The nanobody studied here covers a mixed patch on its target: exposed faces of helices, the edge of a strand and nearby loops, where greasy side chains sit among acidic, basic and polar ones. The target is DNA-binding protein HU, listed as eukaryotic; HU proteins are small, histone-like proteins that bind and bend DNA. Every structure and every verdict below is a computed prediction based on a modelled interface, not a measurement.

Target sequence, DNA-binding protein HU: MDLQTISKKQLVAEVAQTVEMTQKDAGAVIDEFIRLIGKYLSENKEVSIPKFGLFHNSLRGARTMKNLKTGQMYTASPVYVPILRFYDGIKEEINQSLKPEQPQ
Starting nanobody, the first baseline: QVQLVESGGGLVQAGGSLRLSCAASGSIVRTNATGWYRQAPGKQRELVATIIFLDNTIYADSVKGRFTISRDNAKNTVYLQMNSLKPEDTAVYYCRHLGTPGSDIYTYWGQGTQVTVSS

Structure prediction before any mutation:
Amino acid sequence: MDLQTISKKQLVAEVAQTVEMTQKDAGAVIDEFIRLIGKYLSENKEVSIPKFGLFHNSLRGARTMKNLKTGQMYTASPVYVPILRFYDGIKEEINQSLKPEQPQ
Amino acid sequence: QVQLVESGGGLVQAGGSLRLSCAASGSIVRTNATGWYRQAPGKQRELVATIIFLDNTIYADSVKGRFTISRDNAKNTVYLQMNSLKPEDTAVYYCRHLGTPGSDIYTYWGQGTQVTVSS
Repeated sequence: MDLQTISKKQLVAEVAQTVEMTQKDAGAVIDEFIRLIGKYLSENKEVSIPKFGLFHNSLRGARTMKNLKTGQMYTASPVYVPILRFYDGIKEEINQSLKPEQPQ
Repeated sequence: QVQLVESGGGLVQAGGSLRLSCAASGSIVRTNATGWYRQAPGKQRELVATIIFLDNTIYADSVKGRFTISRDNAKNTVYLQMNSLKPEDTAVYYCRHLGTPGSDIYTYWGQGTQVTVSS
């Protein structure tokens, strides 16, 4: 079953209609939101949005990997991985909308 | 296709209360914005209140503290509780739902319900 992907353009248009602003202004707000998330994650700070979720970094430590072409082992360097952890309110809302069939 | 039917309007004395209902029929997306607009004679239609995802709400400054939007997803119904009504709240109140068929945005409006607040 094919999943529909919603573009940034469609998000901007819908925000504009919801809050009664131009698409240009809605786009600027969304762009600034994205920039601020990136800024605070780059400072290793967290961004919490009540009922929605927590943007934070997870540090993935060094680990042993296998080169798929040569078969040689190597150590992958530690990296920060940006994470969005959704709060329970989102999970509840999604499952009320989708209502997956429960096992018997 | 979505049809919206408003009810609950009428004549009320200043300081009184009314509860508007917007019943939706057809396929609506419960997470899309649904809300209330009003239009007084000779004025542009203005936002009164909208309920969005996570039951977050947006209110016009002129109604904050007096009006409350809510919804009952089982009944596909959105409510506007209007307290402490003033003559300037007199208007036709319209329910609005934003639909998102495909990549388009389509606005569904109800027919409106008259609210008249006498001094």

Residues are numbered sequentially along each chain, not by an antibody scheme. In the starting model, the nanobody's first loop (CDR1) places Arg30 by the target's helix residues Glu93 and Ser97, and Ala33 against Thr18. The second loop (CDR2) lays Phe53 on Ile90 and Glu93, and Leu54 on Lys51, Phe52 and Ile90. The third loop (CDR3) brings Arg96 and Leu98 to the Gln17 region, while framework Tyr37 hydrogen-bonds to Glu20. Each variant below changes the best design so far, called the baseline.

What happens when CDR1 takes two swaps, asparagine 32 to lysine and alanine 33 to valine? The variant ranks worse, so the baseline stays. Asn32 only grazed the target's Glu14, while Ala33 sat snugly against Thr18. The model of the variant is too uncertain to show what replaces these contacts. Valine's extra bulk may crowd the spot by Thr18, though the pair doesn't separate the two swaps.

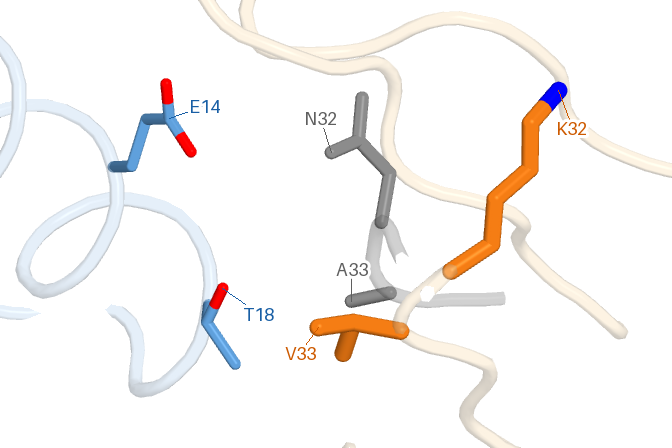
Asparagine 32 to lysine and alanine 33 to valine, near target residues Glu14 and Thr18; the old side chains are gray, the new ones orange and the target's residues blue. Dashes in these pictures mark polar contacts in a single prediction; the discussion ignores those that don't recur across predictions.

How does the baseline respond to leucine 54 to tyrosine in CDR2, with arginine 96 to asparagine and glycine 102 to phenylalanine in CDR3? The variant scores below it and is dropped. Leu54 had covered the target's Lys51, Phe52 and Ile90; Arg96 had paired with Glu20 and hydrogen-bonded to the backbone of Gln17; Gly102 had offered a backbone hydrogen bond to Gln4. None of this can be traced reliably in the new model. Losing arginine's positive charge opposite Glu20 is one likely cost among three.

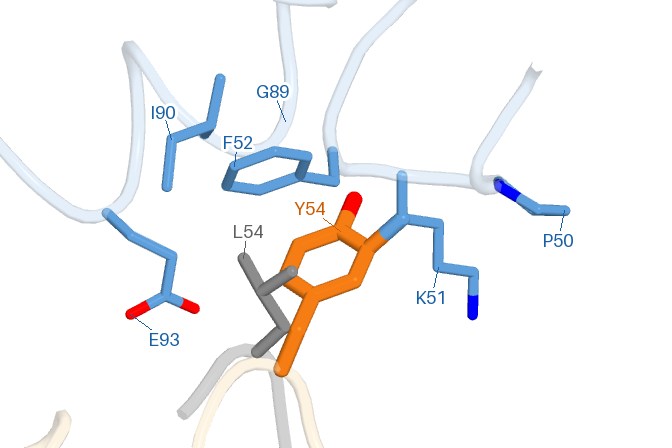
Leucine 54 to tyrosine, with target residues Pro50, Lys51, Phe52, Gly89, Ile90 and Glu93.

Could polar side chains serve at three contact positions: phenylalanine 53 to lysine and asparagine 56 to aspartate in CDR2, and leucine 98 to serine in CDR3? The calculation disfavors the combination, and the baseline is unchanged. Phe53 had rested on the target's Ile90 and Glu93, Leu98 on Gln17 and Thr18, and Asn56 had lightly met Lys51. The variant's own contacts are unresolved. A plausible reason is the loss of nonpolar surface at 53 and 98, but the swaps were made together.

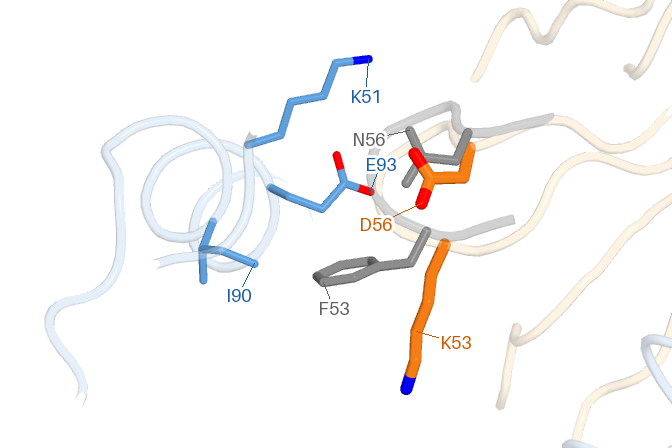
Phenylalanine 53 to lysine and asparagine 56 to aspartate, laid onto the earlier design's pose, with target residues Lys51, Ile90 and Glu93.

What if the changes all fall in CDR3: arginine 96 to glycine, glycine 102 to phenylalanine and serine 103 to asparagine? This variant also ranks worse than the baseline. Arg96 had its charge pairing with the target's Glu20 and its hydrogen bond to the backbone of Gln17; Gly102 had its backbone bond to Gln4; Ser103 made only light contact with Gln4 and Gln10. Glycine has no side chain with which to replace arginine's interactions, which probably hurts, although the other two swaps may contribute.

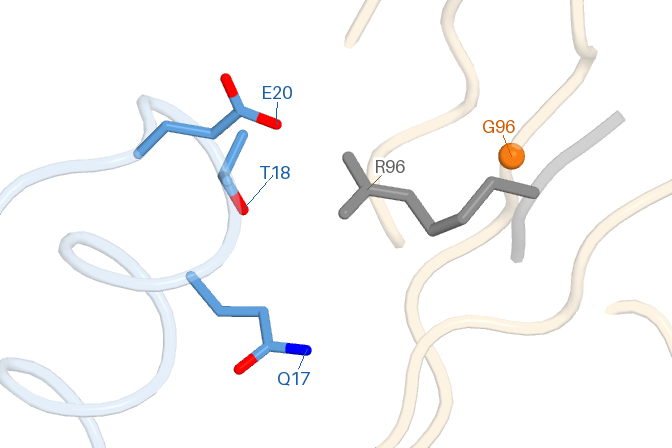
Arginine 96 to glycine, with target residues Gln17, Thr18 and Glu20.

Do two neighbors in CDR2 tolerate other nonpolar or aromatic side chains, with phenylalanine 53 to isoleucine and leucine 54 to tyrosine? The predicted effect is negative, and neither swap is kept. In the baseline these residues together cover the target's Ile90, with Phe53 also meeting Glu93 and Leu54 meeting Lys51 and Phe52. No dependable interface emerges for the variant. The change in side-chain shape may spoil the fit, but which residue matters more is left open.

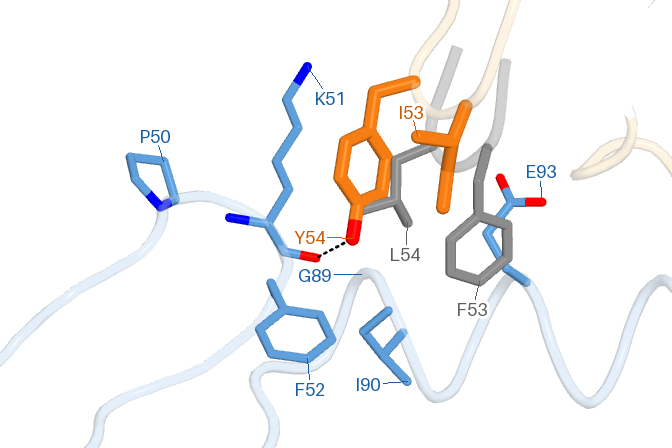
Phenylalanine 53 to isoleucine and leucine 54 to tyrosine, with target residues Pro50, Lys51, Phe52, Gly89, Ile90 and Glu93.

What do three swaps along CDR3 do: serine 103 to glutamate, aspartate 104 to threonine and threonine 107 to glutamine? The variant ranks about level with the baseline, which is retained. Positions 103 and 104 touch the target only lightly before and after, around Gln4 and Gln10, with Glu103 also reaching Thr5. Gln107 gains a hydrogen bond to the target's Gln17, where Thr107 had made slight contact. One added polar bond, it seems, need not shift the overall prediction.

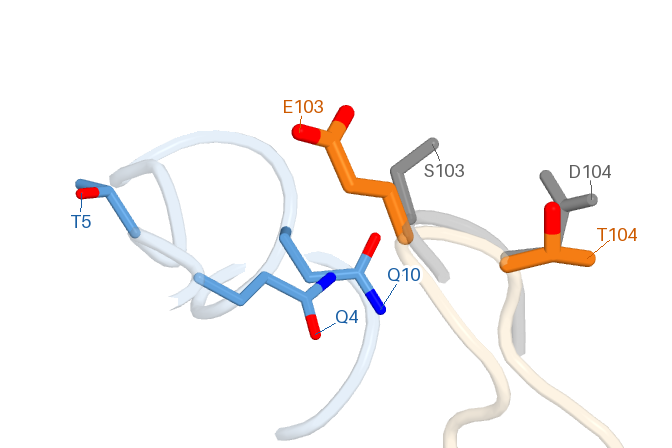
Serine 103 to glutamate and aspartate 104 to threonine, with target residues Gln4, Thr5 and Gln10.

How does the baseline fare with isoleucine 52 to leucine and asparagine 56 to tyrosine in CDR2, plus tyrosine 106 to glycine in CDR3? The variant ranks better and becomes the new baseline, carrying all three swaps. Asn56 had scarcely met the target's Lys51; Tyr56 hydrogen-bonds to the backbone of Pro50. Residue 52 keeps its slight contact with Thr18, and residue 106 has no steady contact either way. Elsewhere, Pro101 now rests on Glu14, while Ile105 leaves Ala13 and Glu14. Tyrosine's longer, polar-tipped side chain may help at 56, though its share of the gain isn't isolated.

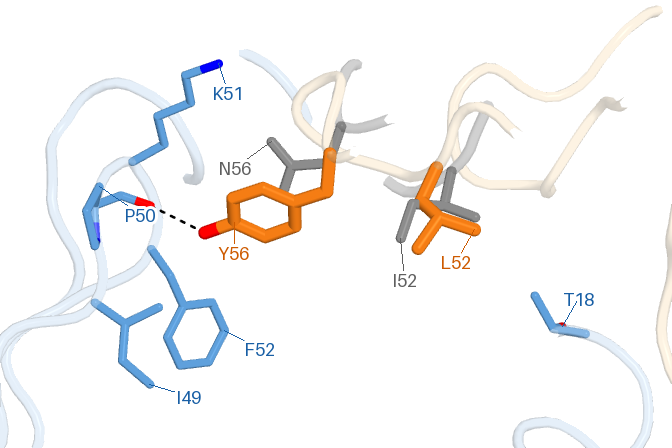
Asparagine 56 to tyrosine and isoleucine 52 to leucine, with target residues Thr18, Ile49, Pro50, Lys51 and Phe52.

From this new baseline, what follows from phenylalanine 53 to asparagine in CDR2 and proline 101 to methionine in CDR3? The variant scores far below it. Phe53 had lain against the target's Ile90 and Glu93, and Pro101 against Glu14; neither contact can be confirmed afterwards. Asparagine is smaller and polar, so it probably covers Ile90 poorly. How much the methionine adds to the loss is unknown.

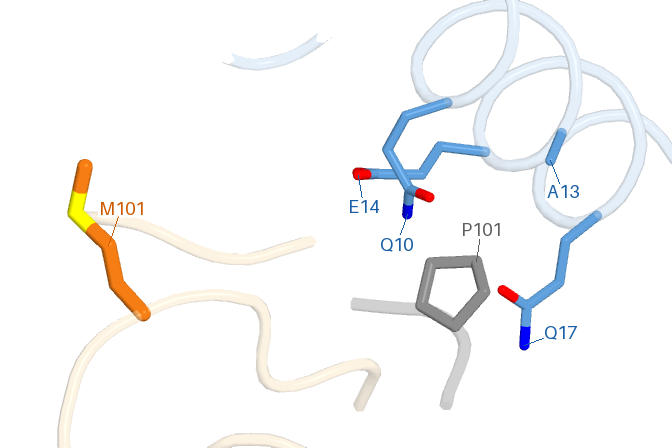
Proline 101 to methionine, laid onto the earlier design's pose, with target residues Gln10, Ala13, Glu14 and Gln17.

Can the design do without the charge in CDR1 and the new tyrosine in CDR2, through arginine 30 to leucine and tyrosine 56 to histidine? The calculation strongly disfavors this variant, so both original residues remain. Arg30 had formed a salt bridge with the target's Glu93 and lain along Gln96, while Tyr56 had bonded to the backbone of Pro50. The new side chains have no reliably modelled partners. Leucine cannot pair with an acid, a likely part of the cost.

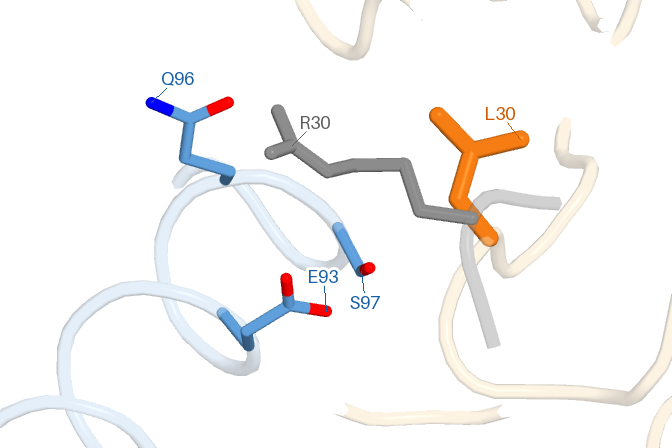
Arginine 30 to leucine, with target residues Glu93, Gln96 and Ser97.

What is the result of threonine 31 to isoleucine in CDR1 and isoleucine 58 to phenylalanine in CDR2? The variant is favored by the calculation, and both swaps pass into the baseline. Residue 31 merely brushes the target's Ser97 in either form. At 58, a glancing touch on Thr18 and Val19 becomes firm contact, even as Pro101 lets go of Glu14. Phenylalanine's larger nonpolar surface offers a reasonable explanation, with the caveat that isoleucine 31 arrived alongside it.

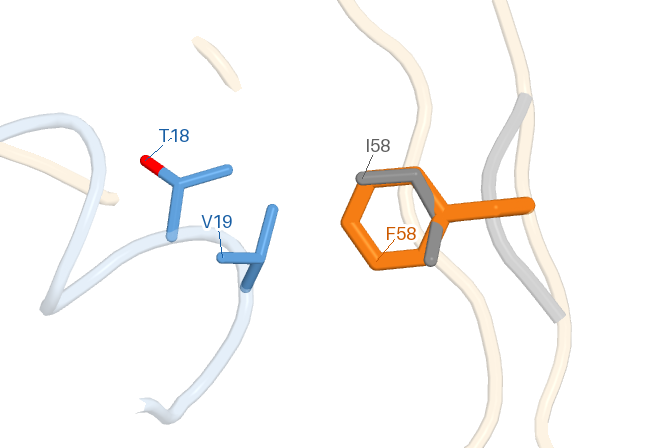
Isoleucine 58 to phenylalanine, with target residues Thr18 and Val19.

Does CDR3 respond to isoleucine 105 to glutamine and glycine 106 to leucine? Hardly: the variant and the baseline rank about the same, and the baseline stands. Ile105 had no steady target contact, and Gln105 gains only a faint one with the target's Gln17. Position 106 remains without contact. With so little altered at the interface, a neutral result is unsurprising.

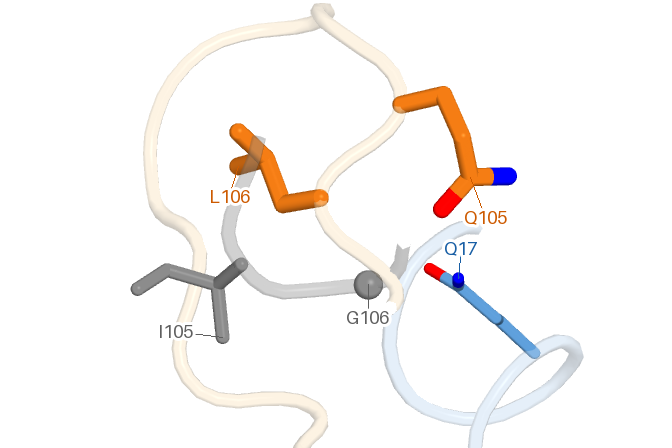
Isoleucine 105 to glutamine and glycine 106 to leucine, with the old binder laid onto the new pose and target residue Gln17.

What happens with phenylalanine 53 to aspartate in CDR2 and leucine 98 to tryptophan in CDR3? The variant ranks far worse than the baseline. Here the nanobody is modelled in a different pose: Trp98 lies against the target's Leu59, Pro78 and Tyr80 instead of Thr18, and Asp53 has no steady contact where Phe53 had met Ile90 and Glu93. Aspartate's negative charge would suit the surroundings of Glu93 badly, but the pair doesn't reveal which swap moves the binder.

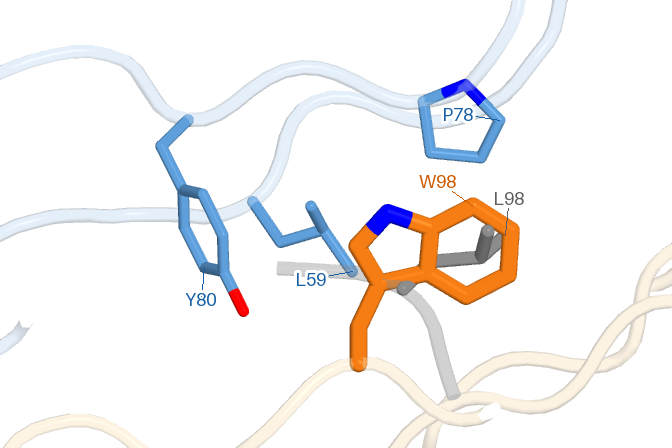
Leucine 98 to tryptophan, with the old binder laid onto the new pose and target residues Leu59, Pro78 and Tyr80.

And if aspartate at 53 is paired with a neighboring change, as phenylalanine 53 to aspartate and leucine 54 to tyrosine? The predicted effect is again strongly negative. Leu54 had made a backbone hydrogen bond to the target's Lys51 while its side chain covered Lys51, Phe52, Ile90 and Glu93; Phe53 had shared Ile90 and Glu93. The variant gives no trustworthy view of either residue. Repulsion between Asp53 and Glu93 is a likely contributor.

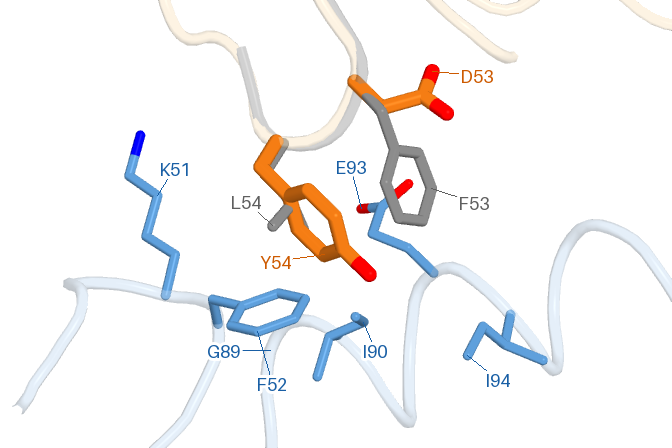
Leucine 54 to tyrosine and phenylalanine 53 to aspartate, laid onto the earlier design's pose, with target residues Lys51, Phe52, Gly89, Ile90, Glu93 and Ile94.

How do three contact positions take phenylalanine 53 to leucine and phenylalanine 58 to lysine in CDR2, with leucine 98 to phenylalanine in CDR3? The variant falls far below the baseline. Phe53 had met the target's Ile90 and Glu93, Phe58 had met Thr18 and Val19, and Leu98 had met Thr18. All three contacts become unverifiable. Lysine's charge has no evident partner beside Thr18 and Val19, which may explain part of the drop; the rest can't be divided among the swaps.

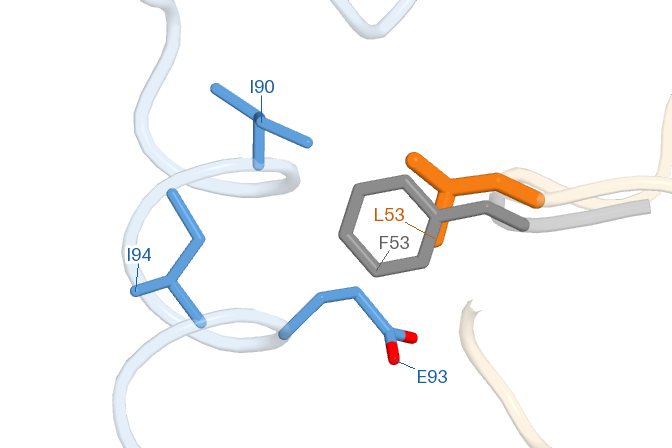
Phenylalanine 53 to leucine, with target residues Ile90, Glu93 and Ile94.

Would a polar but uncharged residue do in CDR1, with arginine 30 to glutamine, alongside threonine 100 to isoleucine in CDR3? The variant ranks far worse, and the baseline holds. Arg30 had its salt bridge to the target's Glu93 and its contact with Gln96, whereas Thr100 had no steady contact to lose. Glutamine lacks the charge needed for that salt bridge, so position 30 is the likelier source of the loss, though not a proven one.

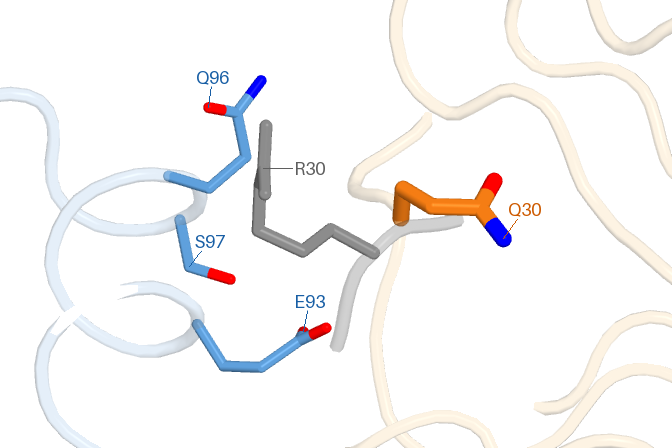
Arginine 30 to glutamine, with target residues Glu93, Gln96 and Ser97.

Can aromatic residues stand in, with arginine 30 to tyrosine in CDR1 and glycine 99 to tyrosine in CDR3? This variant scores below the baseline. Tyr30 only skims the target's Ser97, and Tyr99 loses the light contacts Gly99 had with Glu14 and Gln17. Framework Arg71 picks up a salt bridge with Glu93, and Ile105 settles on Glu14. Those gains evidently don't make up the difference; tyrosine, being uncharged, cannot itself replace Arg30's salt bridge.

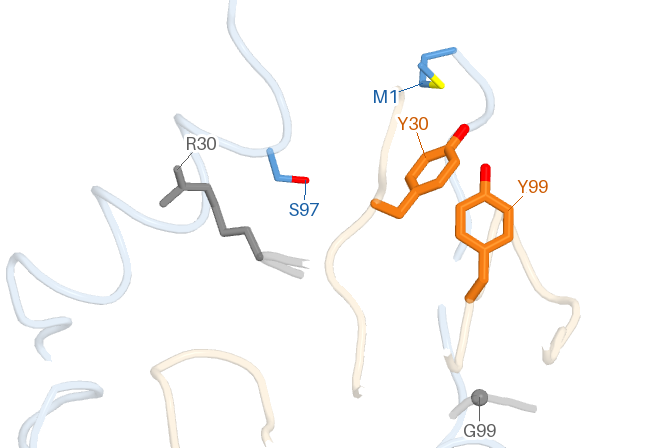
Arginine 30 to tyrosine and glycine 99 to tyrosine, with the old binder laid onto the new pose and target residues Met1 and Ser97.

What about a gentler change at one CDR2 position and a charged one beside it, phenylalanine 53 to tyrosine and leucine 54 to lysine? The calculation disfavors the pair by a wide margin. The baseline's Phe53 and Leu54 share the target's Ile90 and Glu93, and Leu54 also engages Lys51 and Phe52. No firm contacts can be assigned to the variant. Lysine 54 would bring a second positive charge near Lys51, a probable penalty, while the effect of Tyr53 alone remains unknown.

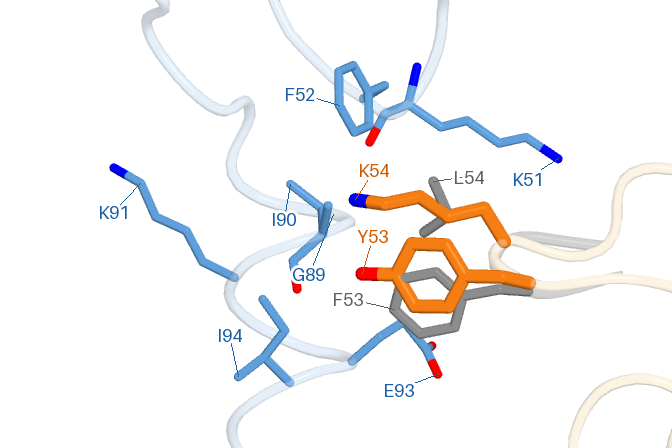
Leucine 54 to lysine and phenylalanine 53 to tyrosine, laid onto the earlier design's pose, with target residues Lys51, Phe52, Gly89, Ile90, Lys91, Glu93 and Ile94.

What do isoleucine 28 to threonine in CDR1 and isoleucine 105 to glutamine in CDR3 bring? The variant ranks better, and both swaps join the baseline. Neither position has steady contact with the target before or after. The visible gain lies elsewhere: Arg96 hydrogen-bonds to the backbone of the target's Gln17. How the swaps would cause this is not apparent from the contacts.

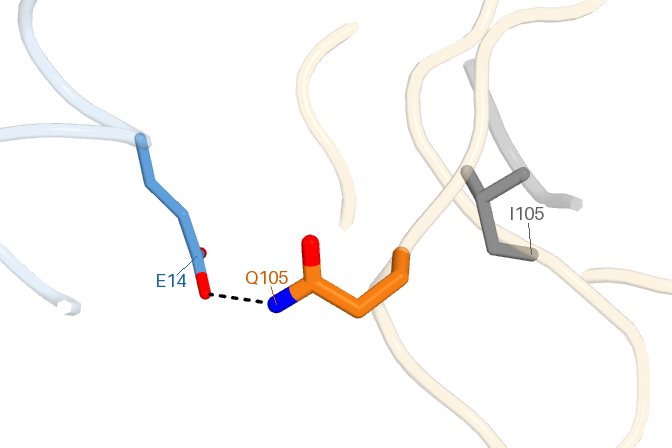
Isoleucine 105 to glutamine, with the old binder laid onto the new pose and target residue Glu14.

How does CDR3 take proline 101 to glutamate, glycine 106 to leucine and threonine 107 to alanine? The variant ranks far worse, leaving the baseline intact. Pro101 and Gly106 had no steady target contact, but Thr107 had a hydrogen bond to the target's Gln17. Alanine's side chain cannot form that bond, which may account for some of the loss; the size of the drop is not explained by contacts alone.

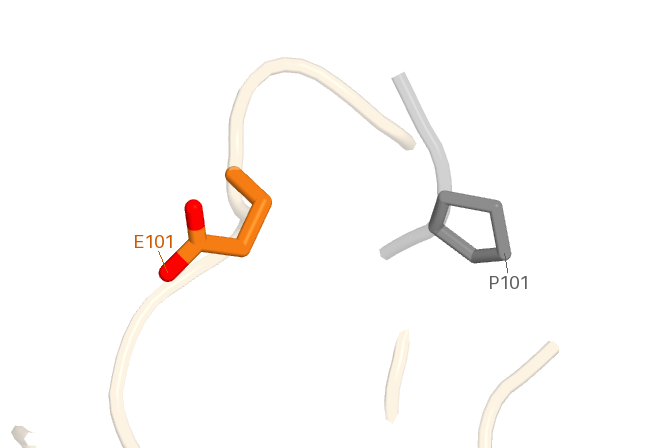
Proline 101 to glutamate, laid onto the earlier design's pose; no target residue is close enough to be drawn.

The overall best is therefore the baseline with isoleucine 28 to threonine, threonine 31 to isoleucine, isoleucine 52 to leucine, asparagine 56 to tyrosine, isoleucine 58 to phenylalanine, isoleucine 105 to glutamine and tyrosine 106 to glycine. It ranks far better than the start, with moderate confidence in its predicted interface.

Final nanobody: QVQLVESGGGLVQAGGSLRLSCAASGSTVRINATGWYRQAPGKQRELVATILFLDYTFYADSVKGRFTISRDNAKNTVYLQMNSLKPEDTAVYYCRHLGTPGSDQGTYWGQGTQVTVSS

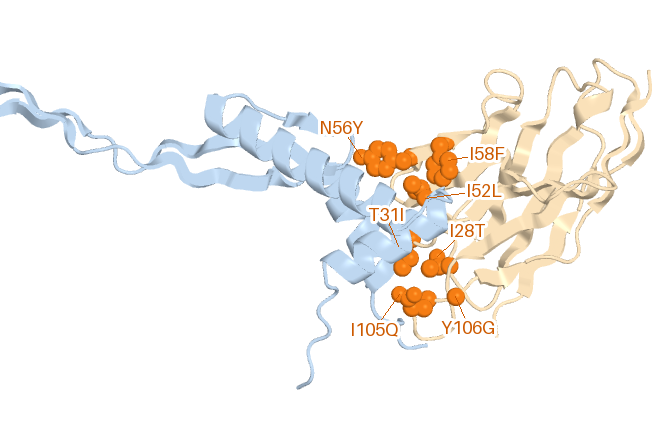
The whole final complex, with the target in pale blue, the binder in pale orange and the side chains that differ from the start as orange spheres.

What, then, does this target want from a binder? The predictions favor a nonpolar center in CDR2: Phe53 on the target's Ile90 and Glu93, and Leu54 on Lys51, Phe52, Ile90 and Glu93. Every replacement tried at either position ranks worse, even the fairly similar ones, but always in company with other swaps, so keeping both is the cautious reading. Beside them, Phe58 suits Thr18 and Val19, and Tyr56 suits the backbone of Pro50.

Around that center, position 30 calls for a positive charge facing Glu93; leucine, glutamine and tyrosine all fare worse there. Arg96 also appears worth keeping, for its bonds to the backbone of Gln17 and Thr18, and Leu98 for its contact with Gln17 and Thr18. Tyr37 and Thr107 add hydrogen bonds to Glu20 and Gln17.

The predictions advise against acid near Glu93, lysine in place of Leu54 or Phe58, and uncharged replacements for Arg30. CDR3 positions with little contact, such as 103 to 105, look more tolerant, yet a lack of contact is no guarantee that a swap is harmless. Since most swaps came in groups, these are leads to test one at a time.